# A nanobody against an Asgard ABM domain: CDR2, CDR3 and a target strand

The starting design was a 124-residue nanobody modelled against an ABM domain-containing protein from the Asgard group.

Target: MDSCKKDNSFVVMLKWDTMEEAHDKIKQKCILIQNVGNLLEKYQFGKTIVSYYRTGKLLLTEVDHIESILSKLFS

Starting nanobody: QVKLEESGGGLVQAGGSLRLSCAASERSVSRYAMAWFRQAPGAEREFVAVISWSGDSTYYADSVKGRFTISRDNAKVTVYLQMNNLKREDTAVYFCAVPKGLSGSLDPGSYDYWGQGTQVTVSS

A model of the two together, with the target as the first chain:
Amino acid sequence: MDSCKKDNSFVVMLKWDTMEEAHDKIKQKCILIQNVGNLLEKYQFGKTIVSYYRTGKLLLTEVDHIESILSKLFS
Amino acid sequence: QVKLEESGGGLVQAGGSLRLSCAASERSVSRYAMAWFRQAPGAEREFVAVISWSGDSTYYADSVKGRFTISRDNAKVTVYLQMNNLKREDTAVYFCAVPKGLSGSLDPGSYDYWGQGTQVTVSS
């Protein structure tokens, strides 16, 4: 389903005890392109958009290979 | 103390090209994003382009997409801006900058370290 669509998007739910580390890695690897108060930060990582929500939800859009993107972000 | 030194500016005809360089005085800058901003006379400093510390992520202002390319050489602790198909509205002082925080961003307020600037003048 998702692999055949034009807009590949994935939701990742972070555990609260790893959120700070994950957030730091996203900040380090990505370019902050939008900040909506304390609710949402949007980052550019290559062609992929990484949306970081205060609740610990990540929304990744424009993803070619989810496993590759997650490995690059969090390694 | 971080010092940033831009070079490569000058006078160029519209449609021409220039390559700007910005060298950092401290090796530690290779672990930071680096960005280019510009300021025309009487205007606010505006975002041009930014590159992440590894070079894996870049972002461009809409006005320069497809014409400008940001790159970096971490061995030389230097960021570059290749400017092609230059237009009269590209005339400005160009500044390189390094953020204090982890992320590069589009907001000049996120940057604590700035070069002195290099003038780019595009004649018609």

Numbering is sequential along each chain, not an antibody scheme. All structures and binding effects here are computed predictions and may be mistaken.

In the nanobody's CDR2, V50, S57 and Y59 gathered around target strand residue I31, with Y59 also reaching target I33 and Q44. W53 and S57 hydrogen-bonded to the target backbone at Q28 and K29, respectively. In CDR3, L102 and S103 lay against the target helix around K27, while G104, S105 and L106 followed the strand at L32 and I33. Every substitution below is in the nanobody.

## CDR3 along the helix and strand

The first candidate was S103A+L106T. S103 had hydrogen-bonded to the backbone of target K27, and L106 had rested on target I33. The prediction was essentially no change in affinity, so the starting design remained the running best. A103 still touched K27 without the hydrogen bond, while T106 traded I33 for a backbone bond with target L32. The losses and gain may have cancelled.

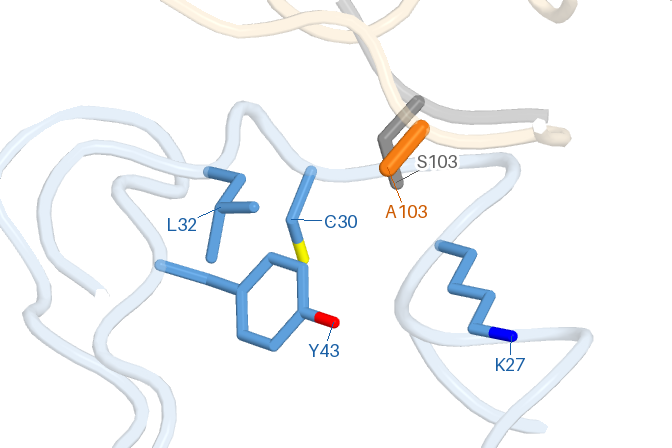
S103A near target K27 and L32, with the old side chain gray, the new one orange and target residues blue. Each close-up shows one of several predicted models, with close polar atoms joined by dashes; the description keeps to bonds found in a majority of the models.

L102Q+G104T replaced a leucine lying across target D24, K27 and Q28 and a glycine bonded backbone to backbone with target L32. The binder was predicted to hold on more loosely than the running best. It could not be placed reliably, so crowding by threonine's branched side chain is only a guess.

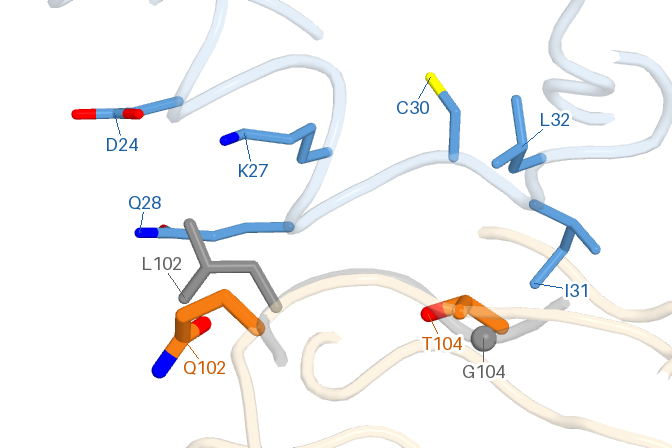
L102Q+G104T beside target D24, K27, Q28 and L32.

## The CDR2 and CDR3 backbone contacts

S57N+S105T changed serines that touched target K29 and I31, and target L32, respectively. The pair was predicted to benefit binding and became the running best. N57 kept the K29 backbone bond, added one to target G46 and leaned on target F45, while T105 stayed on L32. Binder T58 gained a backbone bond to target Q44, although W53 lost its bond to Q28. Asparagine's longer amide plausibly bridged the two target segments better.

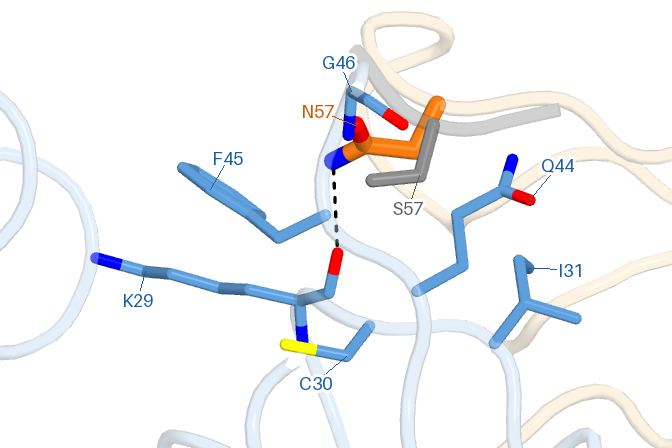
S57N among target K29, Q44, F45 and G46.

L102D+G104P altered the leucine on target D24 and K27 and the glycine paired with target L32. A large loss in affinity was predicted, and no dependable pose emerged. Proline lacks a backbone NH, and aspartate could be repelled by D24; either might have contributed.

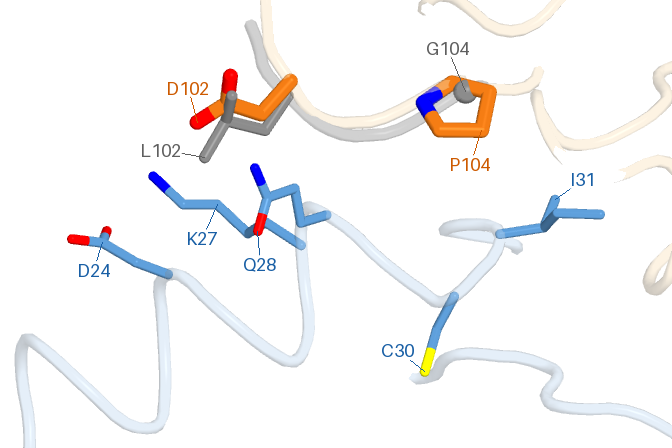
L102D+G104P near target D24, K27 and I31.

In S52N+T58G, the serine had only grazed target Q28, K29 and I31, and the threonine's backbone had bonded to target Q44. The binder was expected to hold more tightly, and this became the running best. N52 lay against K29 and bonded to its backbone. G58 kept the Q44 bond, and N57 now engaged both Q44's backbone and side chain. Glycine's flexibility may have let the loop settle.

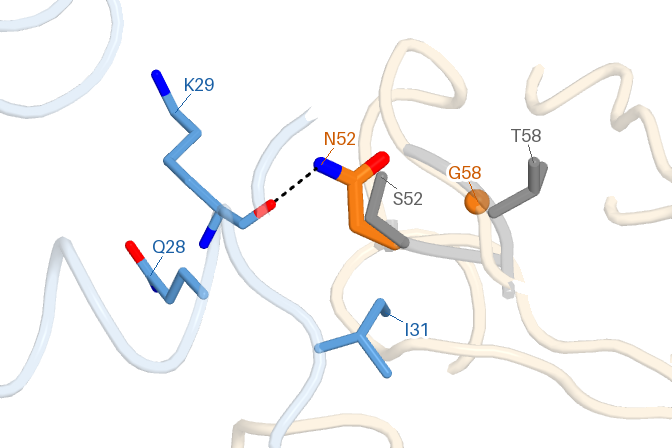
S52N+T58G with target Q28, K29 and I31.

N57S+T105S restored the original serines, replacing the asparagine bonded to target K29, Q44 and G46 and the threonine on target L32. The modelled effect on binding was strongly detrimental. S57 retained only target F45 and G46, G58 lost Q44, and S105 scarcely reached L32. Serine seemed too short to sustain the network, though both positions may have mattered.

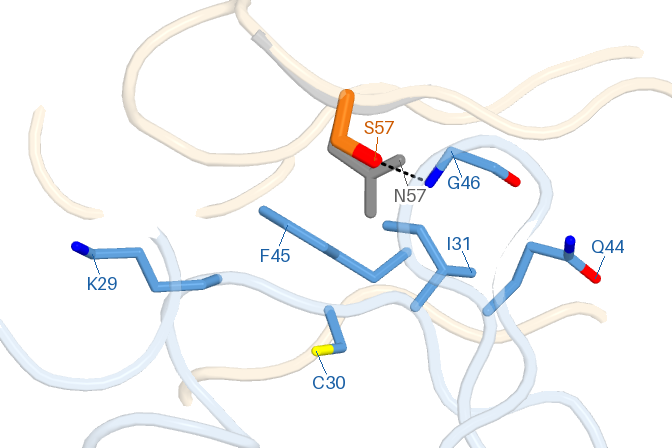
N57S facing target K29, Q44, F45 and G46.

S103R+G104L put large side chains where the binder had bonded to the backbone of target K27 and L32. Computed affinity fell steeply. With no trustworthy pose, I could only suspect that the bulk obstructed this close approach.

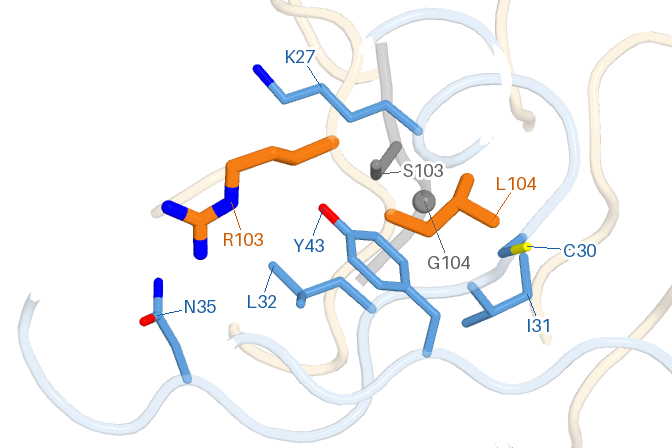
S103R+G104L laid onto the earlier design's pose, near target K27, I31 and L32.

N57V+G104Y changed the asparagine linking target K29, Q44 and G46 and the glycine paired with target L32. The predicted hold was much looser. Y104 kept the L32 bond and added contacts along target K29 to I31, while binder R31, W53 and D56 gained contacts with target Q28 or K29. But V57 kept only target F45, and V50, G58 and Y59 lost contacts with I31, Q44 and I33, respectively. Valine's missing amide and a shift to accommodate tyrosine probably outweighed the gains.

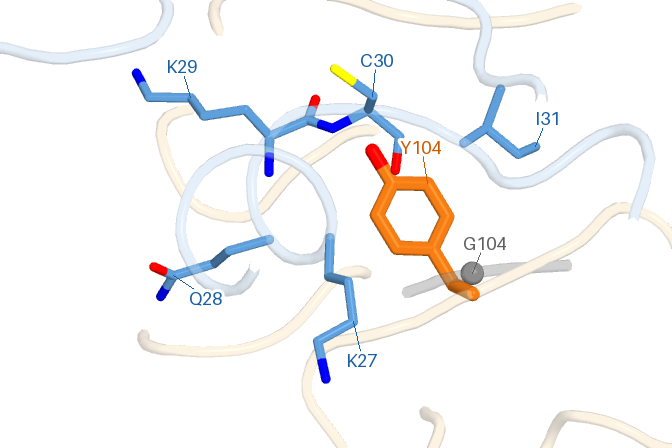
G104Y beside target K29, C30 and I31.

## Around the hydrophobic strand

V50T+L106T replaced a valine resting on target I31 and a leucine that by now only skimmed target I31 to I33. This was predicted to be detrimental. T50 still met I31, T106 just brushed L32, and binder L102 lost target D24. A hydroxyl may be a poor match for isoleucine, though neither substitution was tested alone.

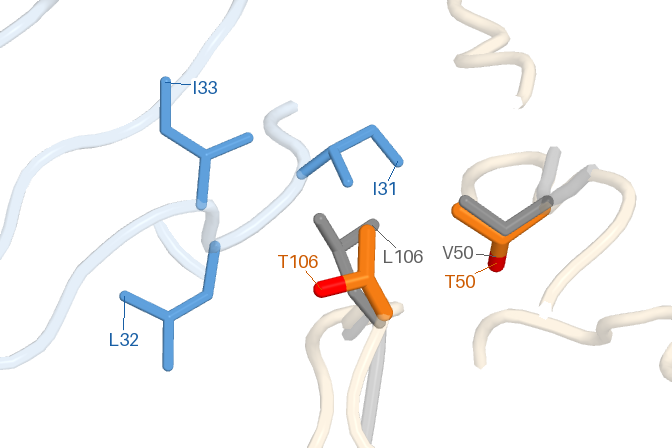
V50T+L106T along target I31, L32 and I33.

W53T+G104I exchanged the tryptophan against target Q28 and the glycine bonded to target L32. The prediction was a large loss in affinity, with the placement unresolved. Another side chain at 104 was the likelier culprit, given the earlier candidates.

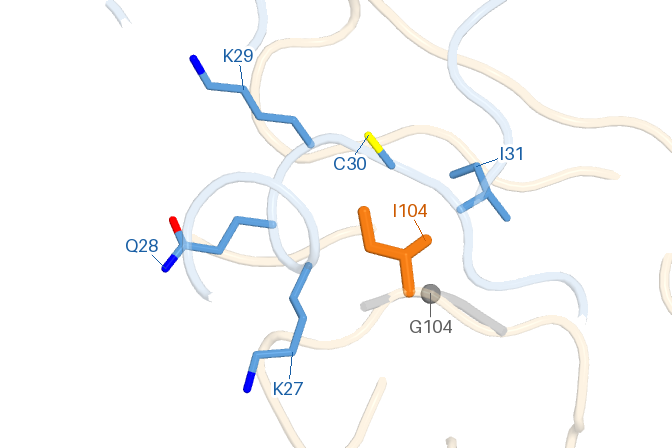
G104I near target K27, C30 and I31.

S103V+G104E again changed the residues bonded to target K27 and L32. The binder was expected to hold far more loosely, and its pose was uncertain. Acidic, polar and hydrophobic replacements at 104 had now all accompanied losses, suggesting a need for glycine's small size or backbone freedom.

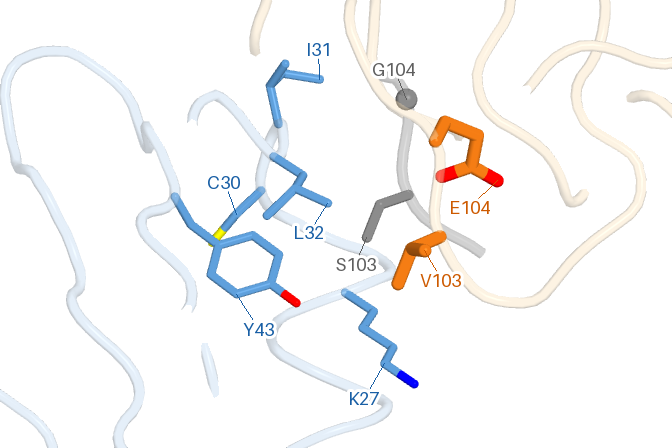
S103V+G104E laid onto the earlier design's pose, near target K27, I31 and L32.

## The helix contact and flanking positions

S103E+P108D changed the serine bonded to target K27 and a proline with no lasting target contact. The modelled effect was neutral, and the running best stood. E103 lost the hydrogen bond but lay against K27 and target L32, while D108 made no steady contact. The serine's bond therefore looked dispensable.

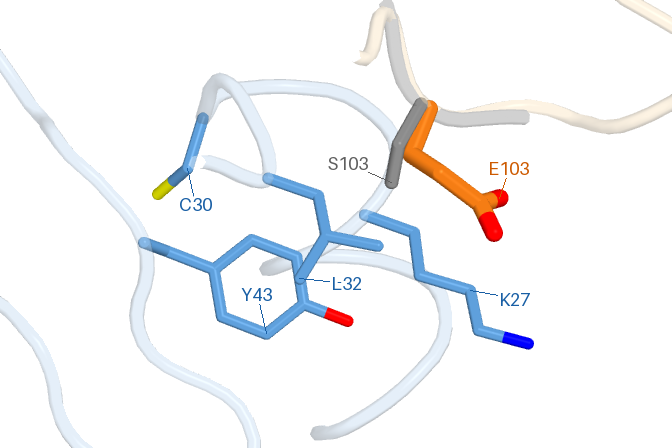
S103E between target K27 and L32.

A33P+S103T combined a CDR1 position lacking steady target contact with that same serine on target K27. Predicted affinity was about unchanged, and neither substitution was kept. T103 preserved the bond, presumably through its hydroxyl, and P33 stayed clear. Binder L102 lost target D24 and K27 at no evident cost.

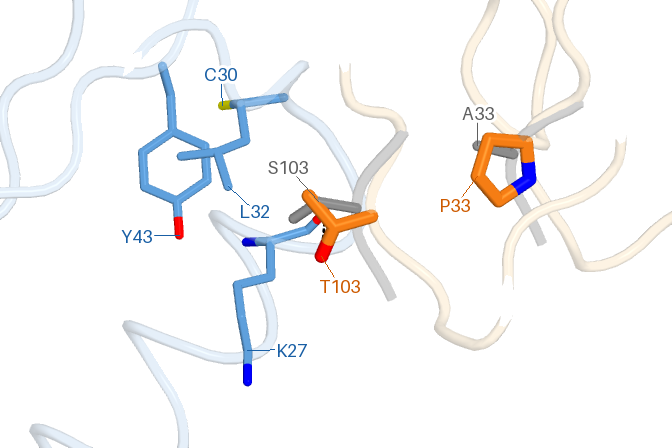
A33P+S103T, with target K27 and L32 shown.

## CDR2 from the helix to the neighbouring strand

G58P+L106G replaced the glycine bonded to target Q44 and the leucine skimming target I31 to I33. The computed hold was looser. Neither new residue kept a steady contact, and L102 lost target D24. Proline's rigid, NH-free backbone probably disrupted the Q44 bond, while glycine left no side chain to meet the strand.

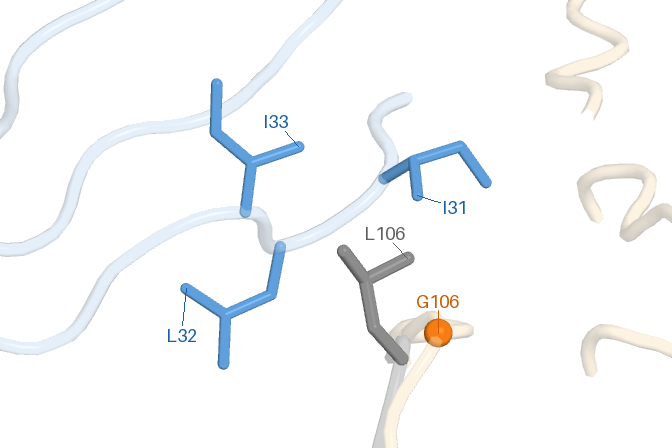
L106G opposite target I31, L32 and I33.

N57S+G58T reverted both residues bonded to target Q44, including the asparagine that also reached target K29, F45 and G46. This was predicted to be detrimental. S57 made only glancing contacts, and T58 had no steady partner. Since threonine had bonded to Q44 earlier alongside N57, that bond probably depended on the asparagine.

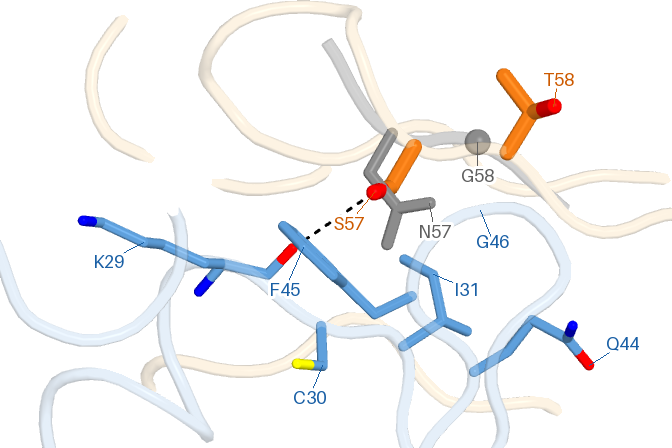
N57S+G58T near target K29, Q44, F45 and G46.

W53S+S54D replaced the tryptophan against target Q28 and a serine without a steady contact. A gain in affinity was predicted, making this the running best. S53 hydrogen-bonded to Q28, and both D54 and the existing D56 formed salt bridges with target K29. Small polar and acidic residues apparently suited this glutamine and lysine better, though their contributions could not be separated.

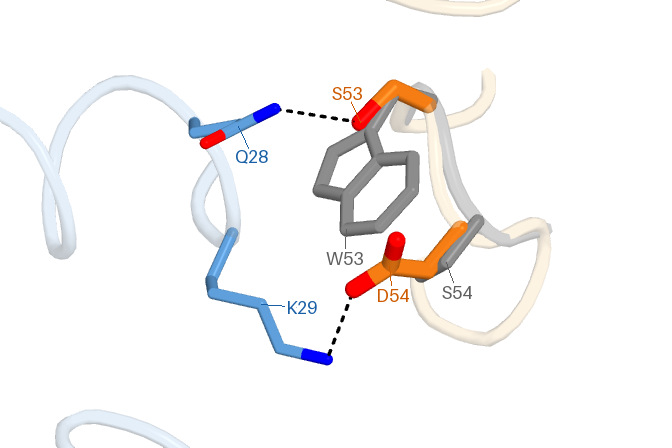
W53S+S54D facing target Q28 and K29.

N57L+L102F changed the asparagine bonded to target K29, Q44 and G46 and the leucine on target D24 and K27. The binder was predicted to hold much more loosely. L57 retained only target F45, and F102 merely grazed K27 and Q28. Binder N52 no longer lay against K29, and Y59 lost target I33. Leucine resembles asparagine in size, so the missing amide probably mattered, although phenylalanine may also have fitted poorly.

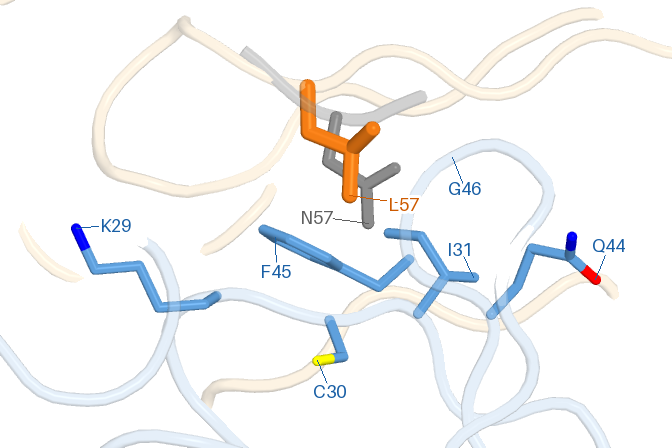
N57L among target K29, Q44, F45 and G46.

## What this target wants

The best design carried S52N+W53S+S54D+S57N+T58G+S105T. It was predicted to bind far better than the start, with moderate confidence in the modelled interface.

Final nanobody: QVKLEESGGGLVQAGGSLRLSCAASERSVSRYAMAWFRQAPGAEREFVAVINSDGDNGYYADSVKGRFTISRDNAKVTVYLQMNNLKREDTAVYFCAVPKGLSGTLDPGSYDYWGQGTQVTVSS

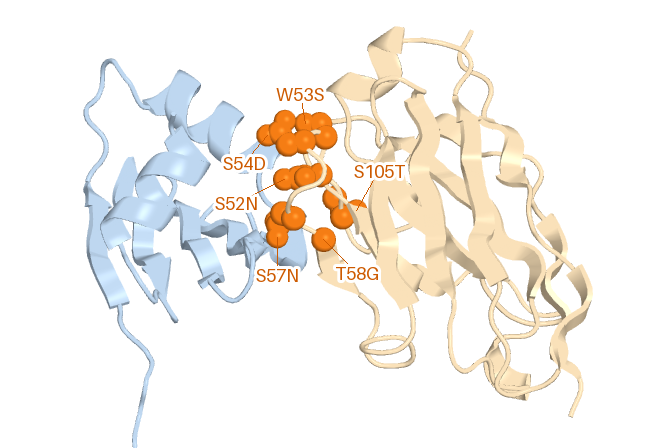
The whole final complex, with the target pale blue, the binder pale orange and side chains that differ from the start as orange spheres.

The predictions favored a polar CDR2: N57 linking target K29, Q44 and G46, a flexible G58 beside it, N52 on the K29 backbone, a small hydrogen-bonding residue at 53 for target Q28, and aspartates at 54 and 56 for K29's charge. Target I31 and I33 appeared to suit the hydrophobic surfaces of binder V50, Y59 and L106.

In CDR3, the models favored G104 against the backbone of target L32, with T105 beside it and leucine at 102 on the helix. Position 103 tolerated alanine, threonine or glutamate. Although substitutions always came in pairs, the predictions argued against proline at 58, losing the amide at 57, and any side chain at 104.